# A helical minibinder against a Mesorhizobium ATPase

The starting design was a 65-residue, three-helix minibinder. It was modeled against a T2SS/T4P/T4SS family ATPase from an unclassified Mesorhizobium, whose sequence here may represent a single domain.

Target: MSEIAINRPGELFIERLGAKEMEHVVKREVTPGWIRHISTGVASATNQVINEEKPVLSAALPSGERIQCILPPAAPEGGAISIRKQVIMDMSLAAYKDLGAFEDT

Starting design: DDELDKLLAVLAVSLVAVAMKNKKRSPEQIKDILQFLSDVLKVVPGNPELAKLIKKAKKIVKKLQ

Binder helix 1 ran from the target's strand residues I4, L12 and I83, past I67 and L61, to P62 and F102. Helix 2 lay along the target helix spanning W34 to A45, and helix 3 reached target L99, F102 and E103. All structures and outcomes described here are computed predictions, and none has been tested experimentally. Replacements always refer to the binder, and each step was made on the best design so far.

## Helix 1 and the hydrophobic surface

The first step, L15Y, replaced a leucine that packed against target V42 and A45. Against the starting design, it sharply lowered predicted affinity. The tyrosine also reached target T46 and L61, while binder V18 lost T46. A bulky ring with a polar tip probably fitted this hydrophobic site poorly, despite touching more of it.

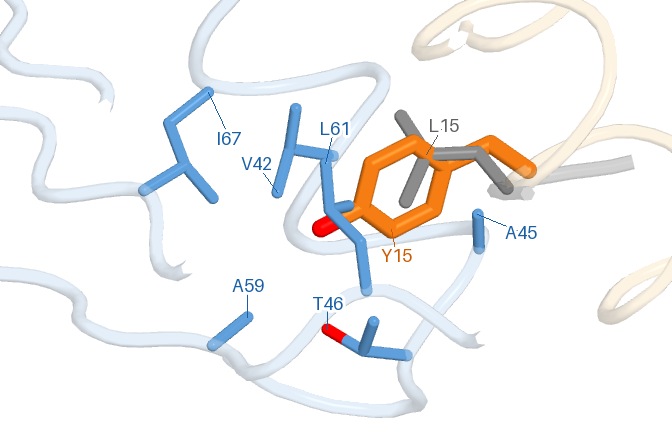
L15Y near target V42, A45, T46 and L61, with the old side chain gray, the new one orange and target residues blue. Each close-up shows one of several predicted models, with close polar atoms joined by dashes; a bond that most other predictions lack is treated as absent in the text.

Binder L7 rested on target I4, I83 and K85. When L7T was modeled, the complex was stabilized, and the replacement was carried forward. Threonine kept those contacts and added a hydrogen bond to K85, although that bond did not persist in later models. A small, partly polar side chain seemed to suit a spot where isoleucines meet a lysine.

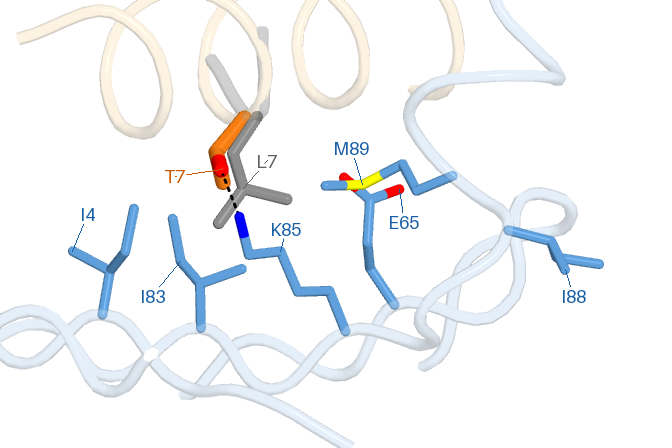
L7T beside target I4, I83 and K85.

## The connecting loop and helix 2

N22Q/D39S changed a loop asparagine with no steady target contact and an aspartate that packed on target W34 and H37. The pair improved predicted binding, and both replacements were kept. The longer Q22 hydrogen-bonded to target N47. S39 gave up packing on H37 but retained the hydrogen bond to it and the backbone hydrogen bond to W34. The new loop contact was a plausible cause, though neither replacement was tested alone.

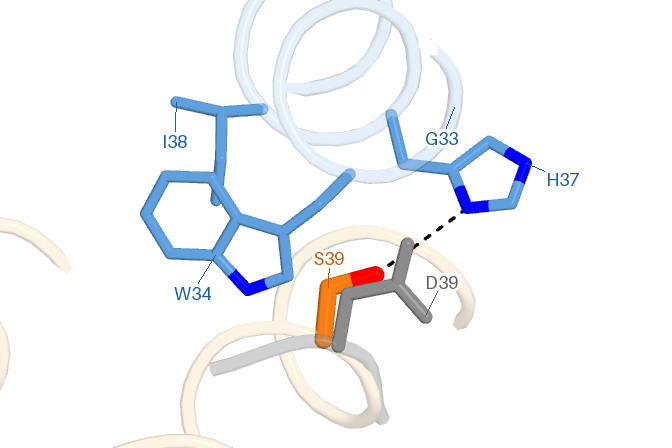
D39S beside target W34 and H37.

## The front half of helix 1

L4Y/L15E replaced two leucines, one on target I4 and L12 and the other on target V42, A45 and L61. With these applied, predicted binding was greatly reduced. Y4 traded target I4 for K27, and E15 lost L61. Placing a carboxylate among nonpolar side chains was probably costly, but the tyrosine may have contributed too.

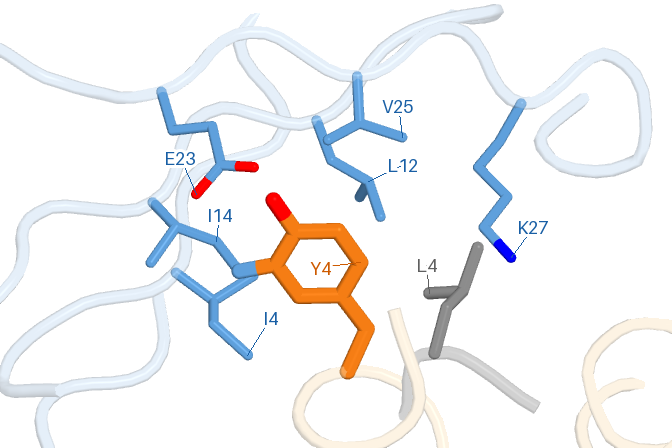
L4Y among target I4, L12, I14 and K27.

E3W exchanged a glutamate that lay against target I14. Computed affinity turned out lower. The tryptophan kept I14 and added target S2, while binder V10 lost target E65. The contacts offered no clear explanation, though an acid may be better suited to the neighborhood of target R16 and K85.

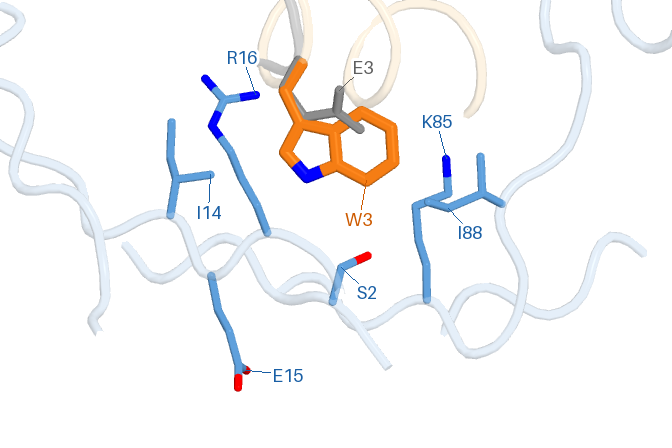
E3W near target S2, I14, R16 and K85, with the old binder superimposed on the new pose.

## Contacts along the target helix

Q22W/S39D replaced the glutamine bonded to target N47 and the serine bonded to target W34 and H37. Given this pair, the binder was expected to bind worse. W22 only grazed N47, whereas D39 kept its hydrogen bonds and regained packing on H37. This pointed to the value of a polar contact at position 22, although the two changes were again confounded.

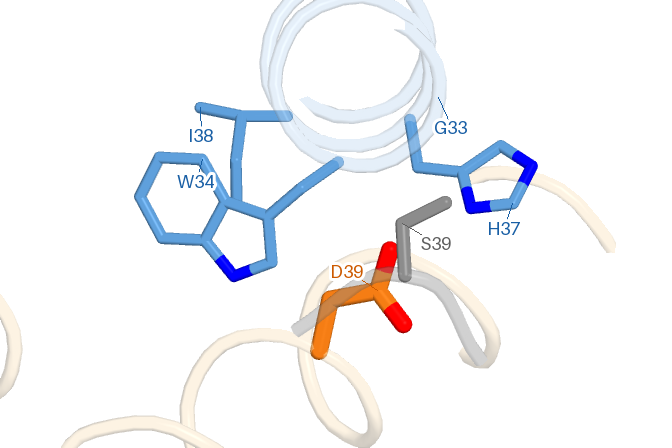
S39D beside target W34 and H37.

F36L/S39E changed that same serine along with a phenylalanine lying on target I38 and G41. Predicted affinity stayed near that of the best design so far, and neither replacement was kept. L36 held both contacts and added target V42, while E39 preserved the hydrogen bonds and packed on H37. An acid at position 39 therefore seemed tolerable, at least alongside L36.

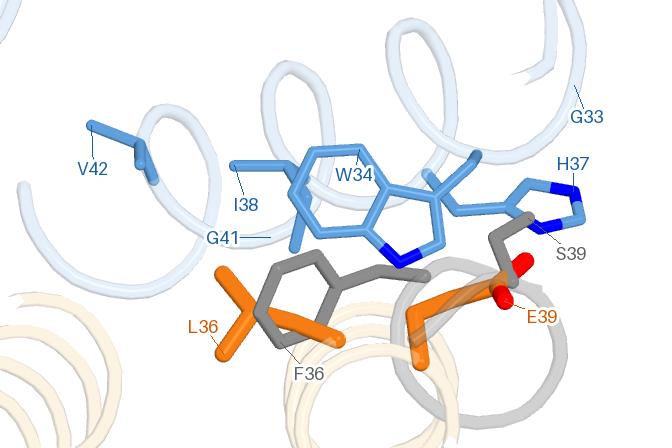
F36L and S39E along target W34, H37, I38, G41 and V42.

V18I/I33P altered a valine against target P62 and a helix 2 isoleucine against target S44 and A45. In the model, the complex was severely destabilized. The binder could not be placed reliably, so no new contacts could be read. Proline lacks the backbone NH that a helix needs and may have distorted helix 2, though crowding by I18 was also possible.

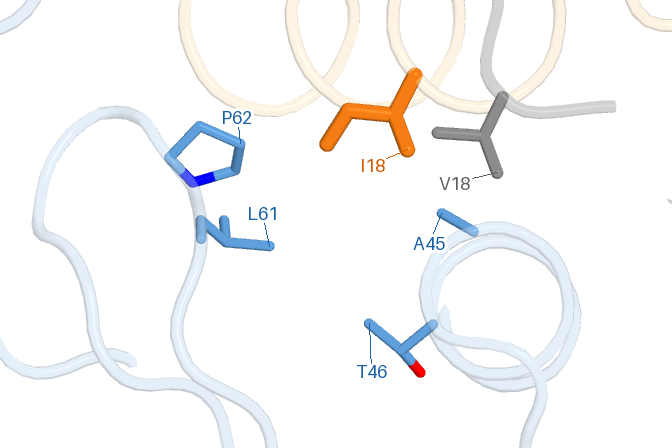
V18I near target A45, T46, L61 and P62.

D32Q/F36L revisited the phenylalanine on target I38 and G41, together with an aspartate that packed on target T40 and S44 and hydrogen-bonded to S44. The variant did essentially nothing to predicted binding and was set aside. Q32 kept the hydrogen bond and the T40 contact, and L36 again reached target V42. Apparently neither the charge at 32 nor the ring at 36 was essential.

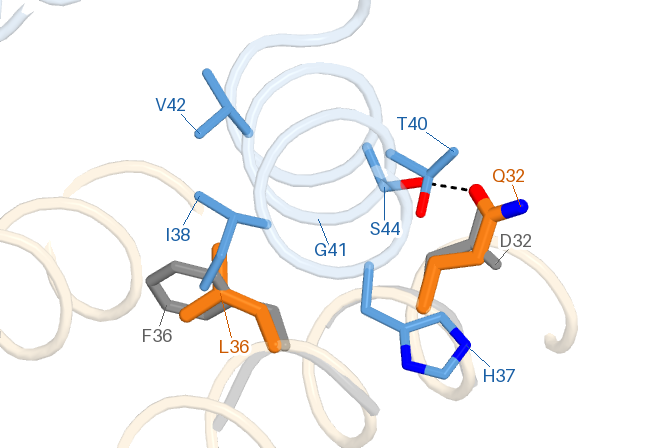
D32Q and F36L along target I38, T40, G41, V42 and S44, with the old binder superimposed on the new pose.

## The target strands and S44

T7Y/D32L replaced the threonine on target I4 and I83 and the aspartate bonded to target S44. Modeled binding was much weaker. Y7 formed hydrogen bonds to target S2 and the backbone of target E3, but L32 could not hydrogen-bond to S44. Binder L4, L15 and Q29 also lost target L12, L61 and S44, respectively. The large ring may have shifted helix 1, though its effect could not be separated from the lost polar contact.

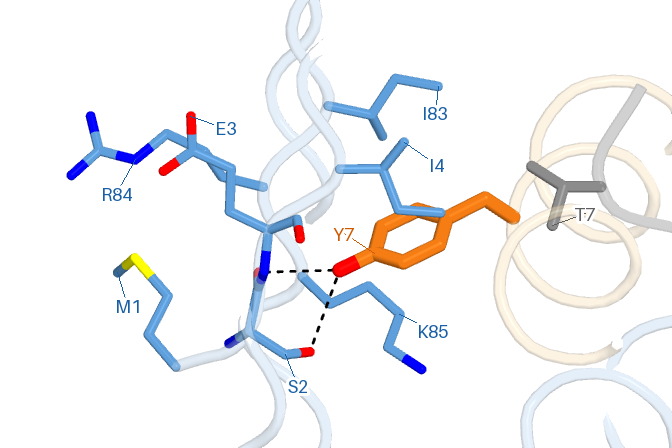
T7Y among target S2, E3, I4, I83 and K85.

D1E/D32H changed the terminal aspartate, then in a salt bridge with target R16, and the aspartate on target T40 and S44. Predicted affinity came out lower. E1 made only glancing contacts, and binder E3 took over the bridge to R16. H32 preserved the aspartate's packing and hydrogen bond, so the contacts did not clearly account for the decline.

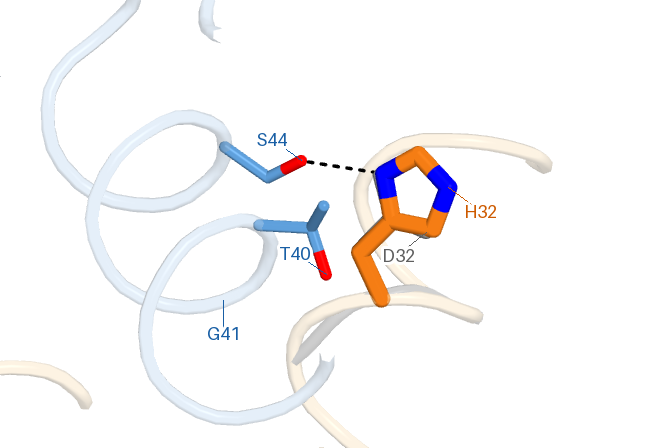
D32H near target T40, G41 and S44, with the old binder superimposed on the new pose.

## Helix 1 near target P62 and L61

V18A/K21Q replaced the valine against target P62 and a lysine with no steady target contact. With both, the binder was predicted to bind better, and they were carried forward. A18 packed on target A45 and P62, while Q21 merely brushed P62. Binder A17 also reached P62, and binder S14 and Q22 gained hydrogen bonds to the backbone of target S63 and S44, respectively. The smaller alanine may have let the helix settle closer, although it was never tested without Q21.

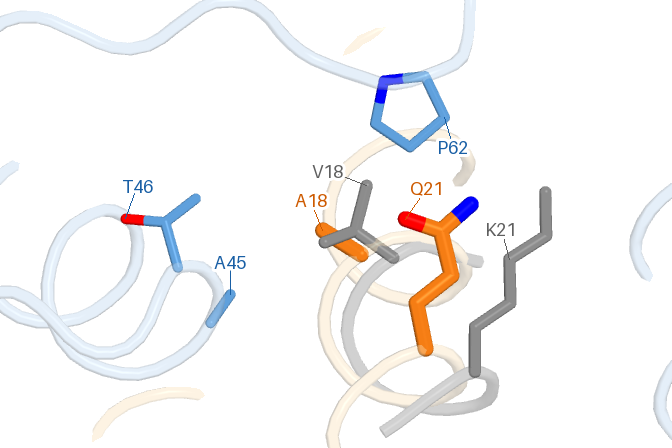
V18A and K21Q near target A45, T46 and P62, with the old binder superimposed on the new pose.

L15F acted on a leucine now surrounded by target G41, V42, A45 and L61. Relative to the best design so far, it lowered predicted affinity steeply. The phenylalanine lost G41, binder S14 lost its hydrogen bonds to the target S63 backbone and E65, and binder A17 left P62. Since this ring had no hydroxyl, bulk or shape was the likeliest problem shared with tyrosine.

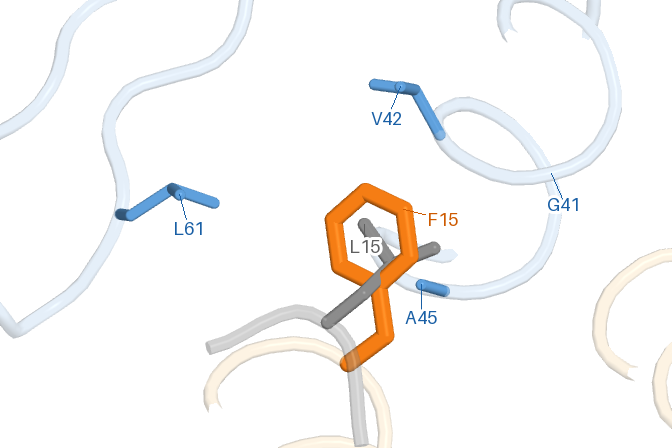
L15F among target G41, V42, A45 and L61.

## The flanks of the interface and helix 3

L4I/Q29K/K63E changed a leucine on target L12, a glutamine that packed on target S44 and bonded to N47, and a lysine with no steady target contact. The modeled complex was destabilized. The new isoleucine touched target I4, L12, I14 and V25, K29 kept the glutamine's contacts, and E63 stayed clear of the target. Binder A17 and I33 lost target P62 and S44, hinting at a shift that could not be assigned to one replacement.

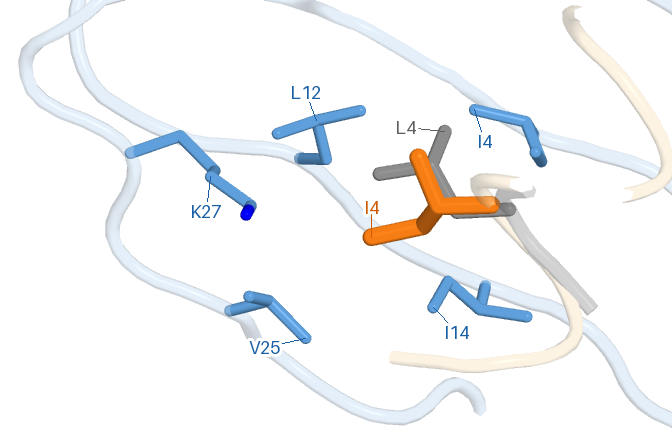
L4I among target I4, L12, I14 and V25.

D32N/Q35A replaced the aspartate on target T40 and S44 and a glutamine lying against target H37. It made little difference to predicted binding and was not retained. N32 still hydrogen-bonded to S44, and A35 still touched H37. As with glutamine, a neutral amide appeared adequate at position 32.

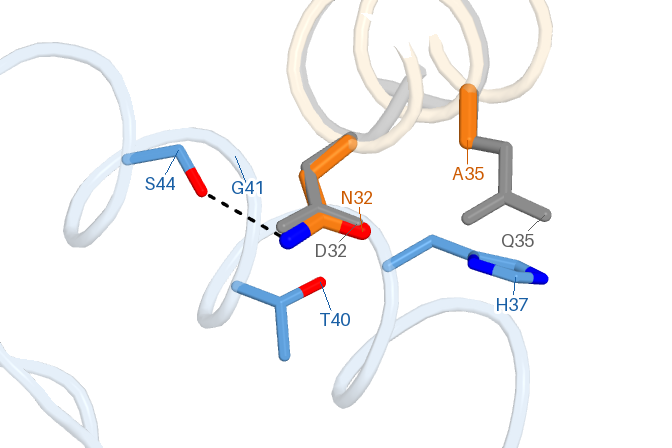
D32N and Q35A beside target H37, T40 and S44.

Q35N/L53E changed the same glutamine on target H37 and a helix 3 leucine packed against target L99. With these in place, predicted binding was reduced. N35 kept H37, but E53 made no steady target contact. Because alanine had been tolerated at 35, losing the hydrophobic leucine was the likelier cause.

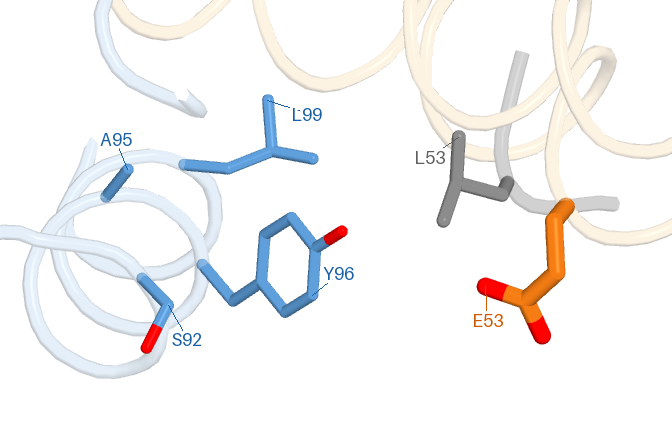
L53E near target S92, A95, Y96 and L99.

L4F/A18N/L50E replaced the leucine on target L12, the alanine on target A45 and P62, and a leucine with no steady target contact. Computed affinity was lower. F4 added target I4 and K27, N18 lost A45, and E50 remained off the interface. Binder S14 again lost its bonds to the target S63 backbone and E65. That would fit a larger residue at 18 pushing helix 1 outward, but the other replacements could not be excluded.

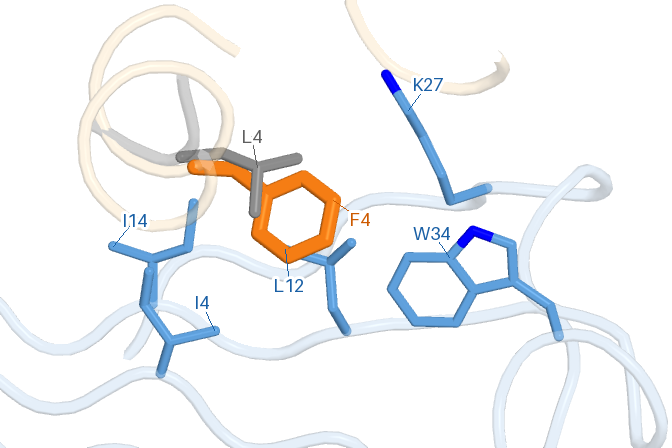
L4F near target I4, L12 and K27.

K42L/E49Y/L50M changed a lysine that grazed target E29 and two helix 3 residues with no steady target contact. The resulting binder was expected to bind better, and all three replacements were kept. L42 lightly touched target E29 and W34, while Y49 and M50 made no steady contact with the target. The contacts did not explain the gain, which may have arisen within the binder itself.

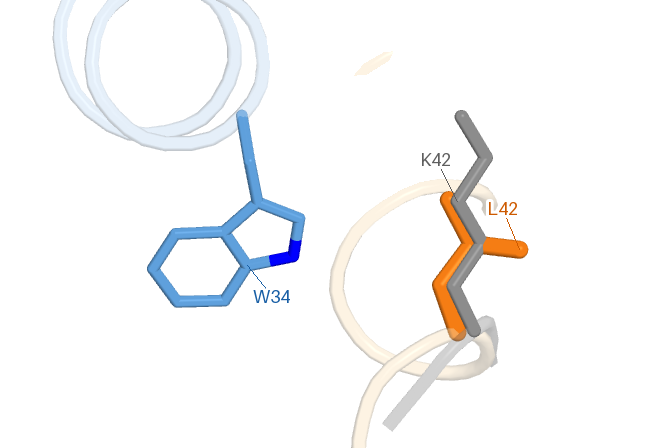
K42L beside target W34.

## The whole interface

The best design carried L7T/V18A/K21Q/N22Q/D39S/K42L/E49Y/L50M. Its predicted binding was far better than that of the starting design, and its interface was modeled with confidence.

Best design: DDELDKTLAVLAVSLVAAAMQQKKRSPEQIKDILQFLSSVLLVVPGNPYMAKLIKKAKKIVKKLQ

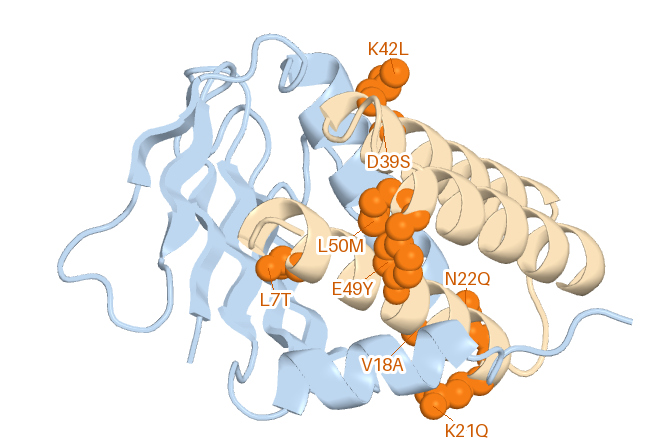
The whole final complex, with the target pale blue, the binder pale orange and side chains that differ from the start shown as orange spheres.

## What the target wants from a binder

The predictions favored a close-fitting helix 1 with modest side chains. Leucine at binder position 15, against target V42, A45 and L61, was the clearest preference, and threonine was preferred to leucine at position 7, over target I4, I83 and K85. Alanine at 18 accompanied a close fit to target A45 and P62, with binder S14 bonding to target S63 and E65. Binder L4 and L11 covered target I4, L12 and I67, while binder V16, A17, M20 and I60 packed on target F102.

Along the target helix, the predictions favored hydrogen-bonding side chains at binder positions 22, 29 and 32, facing target S44, A45 and N47. Nonpolar residues lay between the helices, with binder I33 on target S44 and A45 and either phenylalanine or leucine at 36 over target I38 and G41. Position 39 held its backbone bond to target W34 with every side chain tried.

The models argued most directly against aromatic rings at binder position 15 and tryptophan at 3. With less certainty, since these came in combination, they disfavored glutamate at 15 or 53, tyrosine at 7, tryptophan at 22, leucine at 32, proline at 33, larger residues at 18, and the alternatives tried for L4. Bulky replacements often touched more of the target while predicted binding fell, so preserving the close fit of helix 1 appeared to matter more than adding contacts.